# Nanobody design against NAD(P)H-dependent oxidoreductase subunit E

Target, bacterial NAD(P)H-dependent oxidoreductase subunit E: MTLEFSPENKKEVEWLISRYPTKQAATLPVLHVAQQQFGWISHDVMNLVAKTLDEPVSRVEDVVTFYTMFHQHEVGKYHFQVCHTLGCAINGASQVVDYLEKKCGVKCGEGRSADGKFSIVKVECLGSCGTAPMLQLNDDYHENLTKEKIDALITACK

Starting nanobody and first reference, numbered sequentially: QVQLQESGGGLVQAGGSLRLSCAASGSISSFIDMDWDRQAPGKQRELVATIDILGGTYYADSVKGRFTISRDNAKNTVYLQMNSLKPEDTAVYYCNALELYGLHGSTRYWGQGTQVTVSS

All structures and binding effects here come from computational prediction, not laboratory measurement.

## Step 1

Problem: Is Leu103→Gly/Ser106→Tyr, in CDR3, tolerated without loss of predicted affinity?

Solution: No, predicted affinity drops sharply. In the reference, Leu103 packs against target His79, and Ser106 hydrogen-bonds to target His32 and Gln36. The variant has no reliable placement; lost packing or tyrosine's bulk could be responsible.

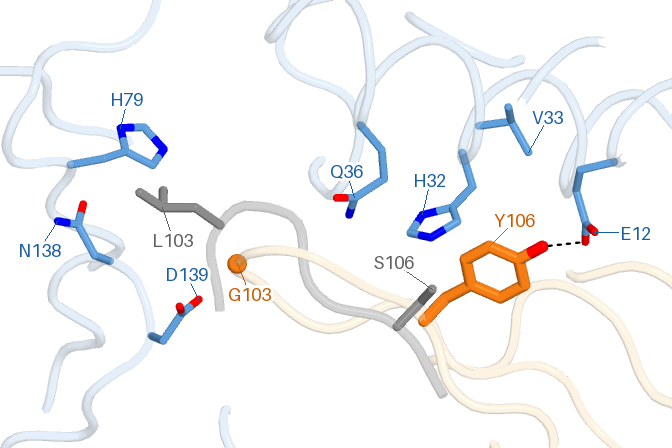
Leu103→Gly/Ser106→Tyr near target His32, Gln36 and His79, with old side chains gray, new ones orange and target residues blue. The close-ups each come from a single predicted structure, whose polar contacts are dashed; some don't hold up in repeat predictions, and the text doesn't count them.

## Step 2

Problem: What happens to predicted affinity with Ile32→Val/Asp35→Glu in CDR1?

Solution: It falls steeply. Ile32 rests against target Leu28 and Tyr67, while Asp35 forms a salt bridge with target Arg19. Both changes preserve chemistry but alter reach, which may matter, since no convincing complex emerges.

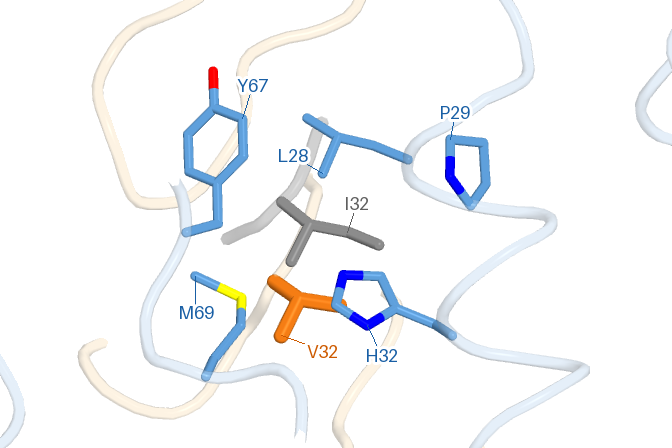
Ile32→Val near target Leu28 and Tyr67.

## Step 3

Problem: Is Ile53→Glu, in CDR2, a predicted improvement?

Solution: No, a large setback. Ile53 lies against target Tyr67, and the variant cannot be placed with confidence. This largely nonpolar patch probably accommodates a charge poorly.

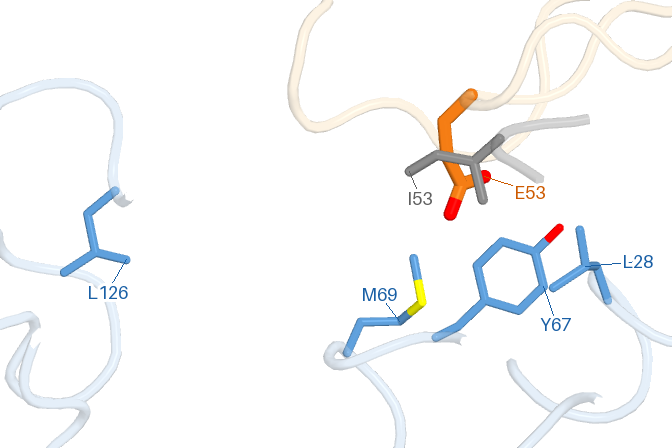
Ile53→Glu near target Tyr67 and Met69.

## Step 4

Problem: Is Ser30→Asp/Asp35→Glu, in CDR1, expected to bind better or worse?

Solution: Much worse, with no dependable binding geometry. Ser30 only grazes target Tyr67, whereas Asp35 pairs with target Arg19. Glu35 recurs from step 2, suggesting that the salt bridge needs the shorter acid, though neither step isolates it.

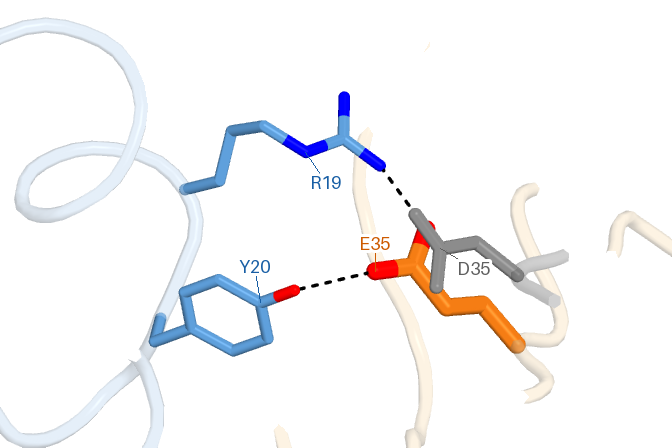
Asp35→Glu beside target Arg19 and Tyr20.

## Step 5

Problem: Does predicted affinity survive Leu103→His/Gly105→Thr in CDR3?

Solution: No, the predicted loss is large. Leu103 meets target His79 and, through its backbone, target Asp139; Gly105 brushes target His32. The variant's position is uncertain. Histidine may pack less well, or threonine may restrict the loop.

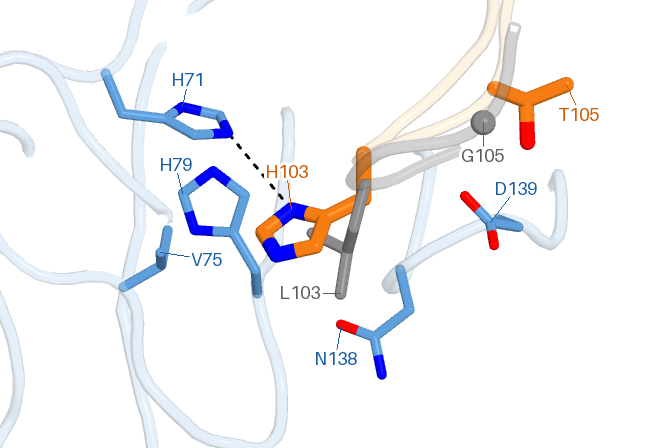
Leu103→His/Gly105→Thr near target His79 and Asp139.

## Step 6

Problem: How does predicted affinity respond to Asp33→Gln/Ser106→Arg, in CDR1 and CDR3?

Solution: It rises, and this becomes the reference. Arg106 keeps serine's hydrogen bond to target Gln36 and reaches target Glu12 for a salt bridge. Gln33 trades aspartate's bond to target Tyr20 for one to the target's Ala25 backbone, and packs against target Pro29. Binder Asp35 now bonds to that tyrosine, while binder Asn96 loses its bond to target Arg19. Either longer side chain could explain the gain.

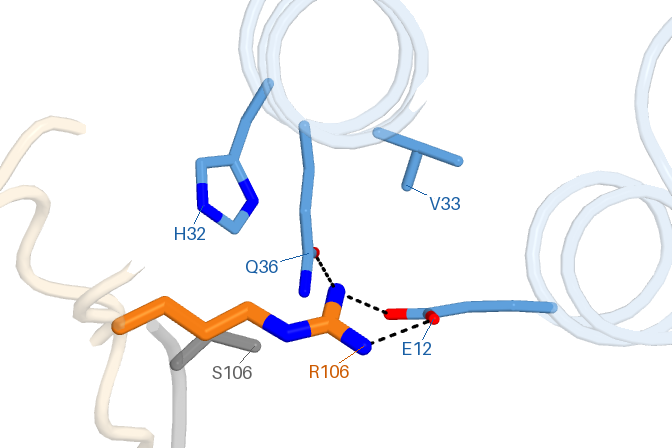
Ser106→Arg among target Glu12, His32 and Gln36.

## Step 7

Problem: Is Thr50→Tyr/Leu100→Tyr, in CDR2 and CDR3, predicted to improve on the reference?

Solution: No, it is far behind. Tyr50 still contacts target Tyr20, and Tyr100 adds target His32 to leucine's contact with target Met69. However, binder Ile32 leaves target Leu28, and Gln33 loses target Ala25 and Pro29. The larger rings may displace CDR1.

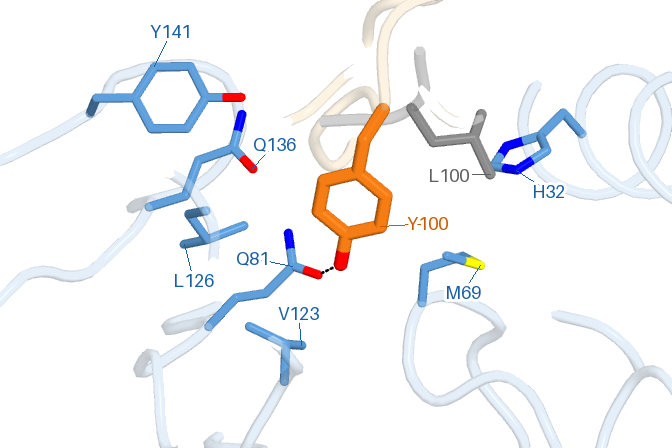
Leu100→Tyr near target His32 and Met69.

## Step 8

Problem: Would Tyr101→Thr, in CDR3, bind better or worse in the prediction?

Solution: About the same, so the reference stays. Both residues merely skim target Gln136 and Tyr141, suggesting that the ring contributes little.

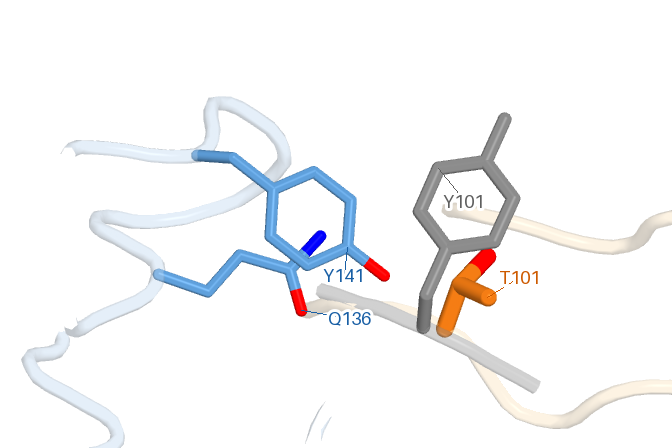
Tyr101→Thr near target Gln136 and Tyr141.

## Step 9

Problem: Is Ser27→Leu/Gly102→Asn, in CDR1 and CDR3, predicted to be tolerated?

Solution: Yes, with predicted affinity essentially unchanged; the reference stays. Both original residues make only glancing contact. Leu27 packs against target Gly127 and Asn102 makes a backbone hydrogen bond with target Gln36, yet these additions bring no evident benefit.

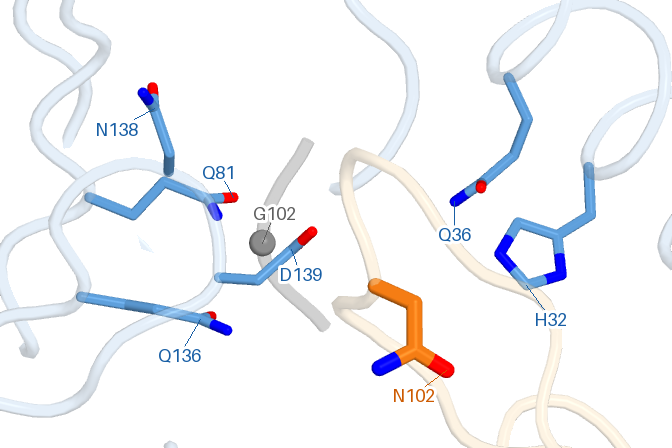
Gly102→Asn near target Gln36 and Asp139.

## Step 10

Problem: What does Asp35→Met/Ile53→Tyr, in CDR1 and CDR2, do to predicted affinity?

Solution: It falls heavily, and no credible complex forms. Methionine cannot reproduce Asp35's salt bridge to target Arg19 or hydrogen bond to target Tyr20. Tyrosine may also be too large where Ile53 meets target Tyr67.

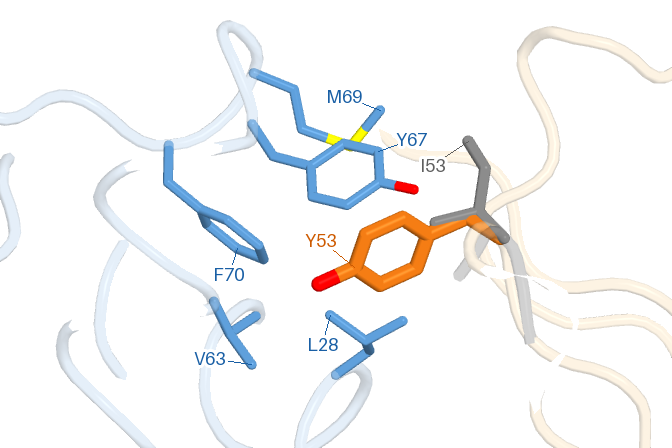
Ile53→Tyr, laid onto the reference pose, near target Tyr67 and Met69.

## Step 11

Problem: Is Ser29→Gln, in CDR1, a predicted improvement?

Solution: No, roughly equal, and it is not kept. Ser29 scarcely reaches target Cys125 and glutamine finds no lasting partner, so this position appears peripheral.

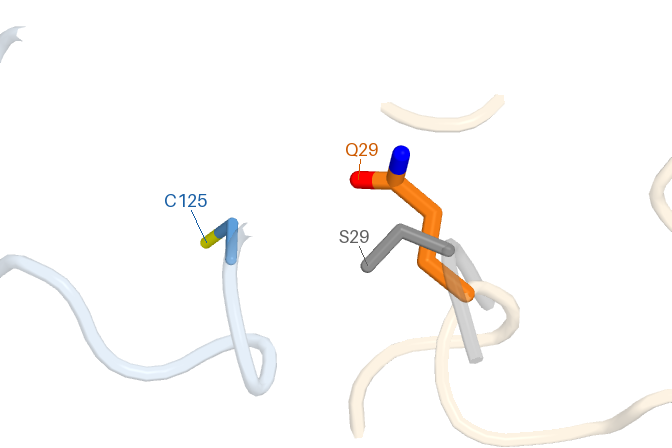
Ser29→Gln near target Cys125.

## Step 12

Problem: Is Ile53→Val/His104→Tyr, in CDR2 and CDR3, expected to bind better or worse?

Solution: Better, and it becomes the reference. Val53 retains isoleucine's contact with target Tyr67. His104 hydrogen-bonds to target Asp139; Tyr104 instead lies against target Gln35, Gln36, Gly39 and His71, bonding to Gln36 and the Gly39 backbone. Nearby, binder Leu103 gains a backbone bond to target His71. A ring that both packs and hydrogen-bonds plausibly suits this polar surface, although valine may contribute.

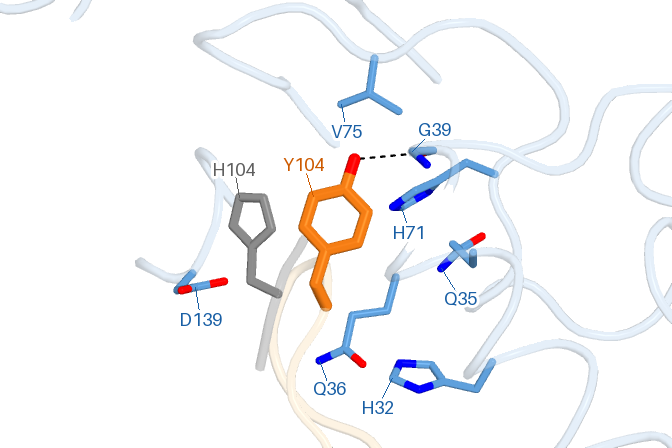
His104→Tyr among target Gln35, Gln36, Gly39 and His71.

## Step 13

Problem: Can Tyr58→Arg/Tyr104→Leu, in CDR2 and CDR3, be made without losing predicted affinity?

Solution: No, it drops greatly, and the variant has no trustworthy placement. Tyr58 covers target Pro21 and Ala25, probably a poor setting for a charge. Leucine lacks Tyr104's ring and hydroxyl for the surface around target Gly39. Either change could be costly.

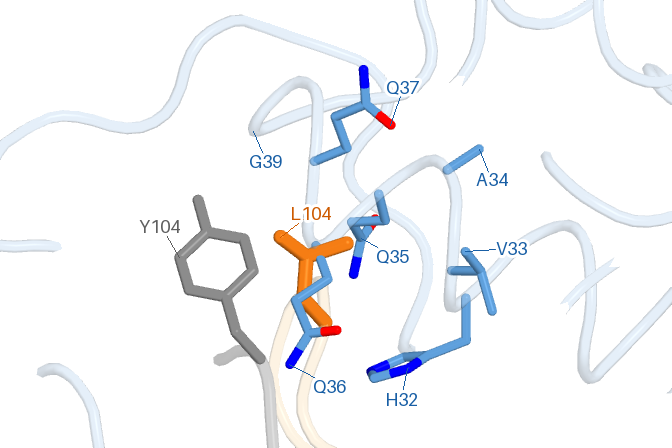
Tyr104→Leu, laid onto the reference pose, near target Gln35, Gln36 and Gly39.

## Step 14

Problem: What happens to predicted affinity with Asn96→Trp/Leu100→Asn in CDR3?

Solution: It plunges, leaving the binding geometry unresolved. Asn96 sits just within reach of target Arg19, where tryptophan may crowd the salt bridges. Polar asparagine may also be a poor substitute for Leu100 against target His32 and Met69.

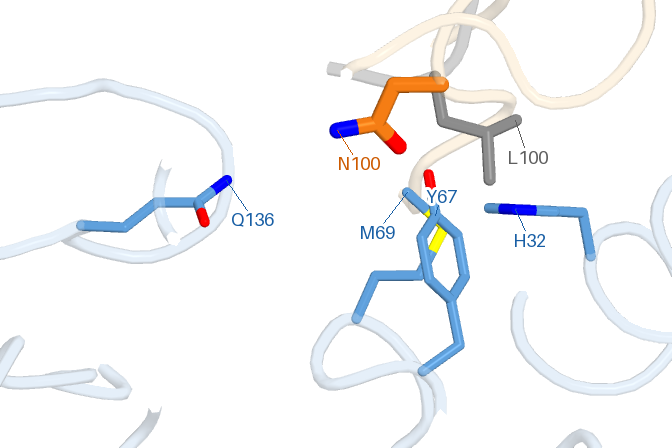
Leu100→Asn near target His32 and Met69.

## Step 15

Problem: Is Leu100→Ile, in CDR3, predicted to improve on the reference?

Solution: Yes, and it is carried forward. Both isomers pack against target His32 and Met69, while binder Gln33 regains contact with target Pro29. Isoleucine's branching may fit more snugly, but the contacts hardly explain the gain.

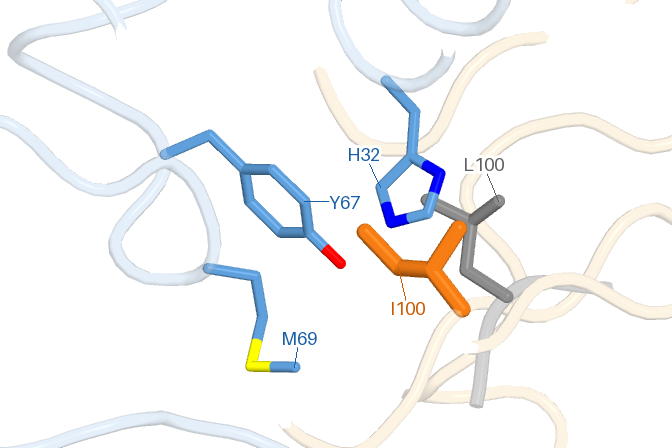
Leu100→Ile near target His32, Tyr67 and Met69.

## Step 16

Problem: Would Leu54→Phe, in CDR2, bind better or worse in the prediction?

Solution: Neither, so Leu54 remains. Both side chains contact target Leu28, Val63, Phe66 and Tyr67, although binder Gln33 slips off target Pro29. This hydrophobic patch seems to accept either shape.

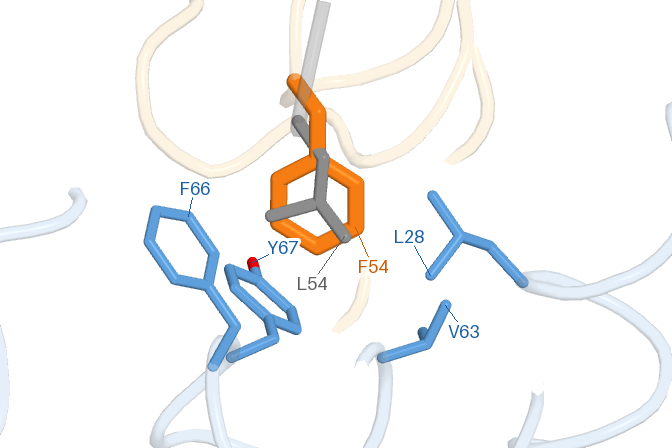
Leu54→Phe against target Leu28, Val63, Phe66 and Tyr67.

## Step 17

Problem: Is Ile100→Tyr/Arg106→Glu, in CDR3, predicted to be tolerated?

Solution: No, predicted affinity is far lower. Tyr100 keeps target His32 but loses Met69. Glu106 loses arginine's salt bridge to target Glu12, which it may repel, and its bond to target Gln36. Binder Tyr104 also lets go of target Gln35 and the Gly39 backbone. The changes' individual costs cannot be separated.

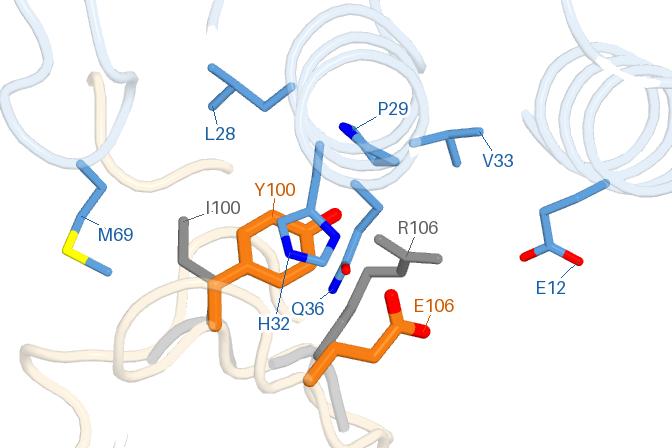
Ile100→Tyr/Arg106→Glu near target Glu12, His32, Gln36 and Met69.

## What the predictions favor

The best design, from step 15, carries Asp33→Gln/Ile53→Val/Leu100→Ile/His104→Tyr/Ser106→Arg and is predicted to bind far better than the starting nanobody.

Its sequence: QVQLQESGGGLVQAGGSLRLSCAASGSISSFIQMDWDRQAPGKQRELVATIDVLGGTYYADSVKGRFTISRDNAKNTVYLQMNSLKPEDTAVYYCNALEIYGLYGRTRYWGQGTQVTVSS

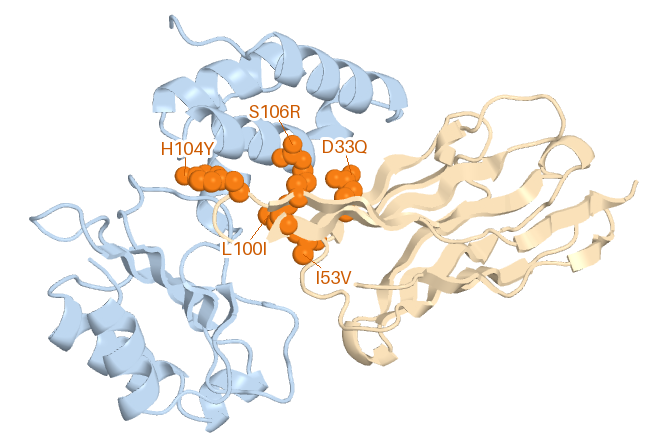
The final complex, target pale blue and binder pale orange, with side chains that differ from the start as orange spheres.

The predictions favor hydrophobic side chains against target Leu28, Phe66, Tyr67 and Met69: binder Ile32, a compact branched residue at 53, leucine or phenylalanine at 54, and isoleucine at 100. Binder Tyr58 covers target Pro21, and Leu103 rests against target His79.

On the polar surfaces, they favor complementary charge and suitable reach. Binder Asp35 and framework Asp37 pair with target Arg19, Arg106 reaches target Glu12, Gln33 bonds to the target's Ala25 backbone, and Tyr104 packs and hydrogen-bonds around target Gln36 and Gly39.

The clearest thing to avoid is an acid at binder position 53. Replacing Asp35 or Leu103, putting tyrosine or asparagine at 100, and reversing the charge at 106 also look unfavorable, though each is seen only alongside another change. The changes tried at binder positions 27, 29, 101 and 102 make little predicted difference.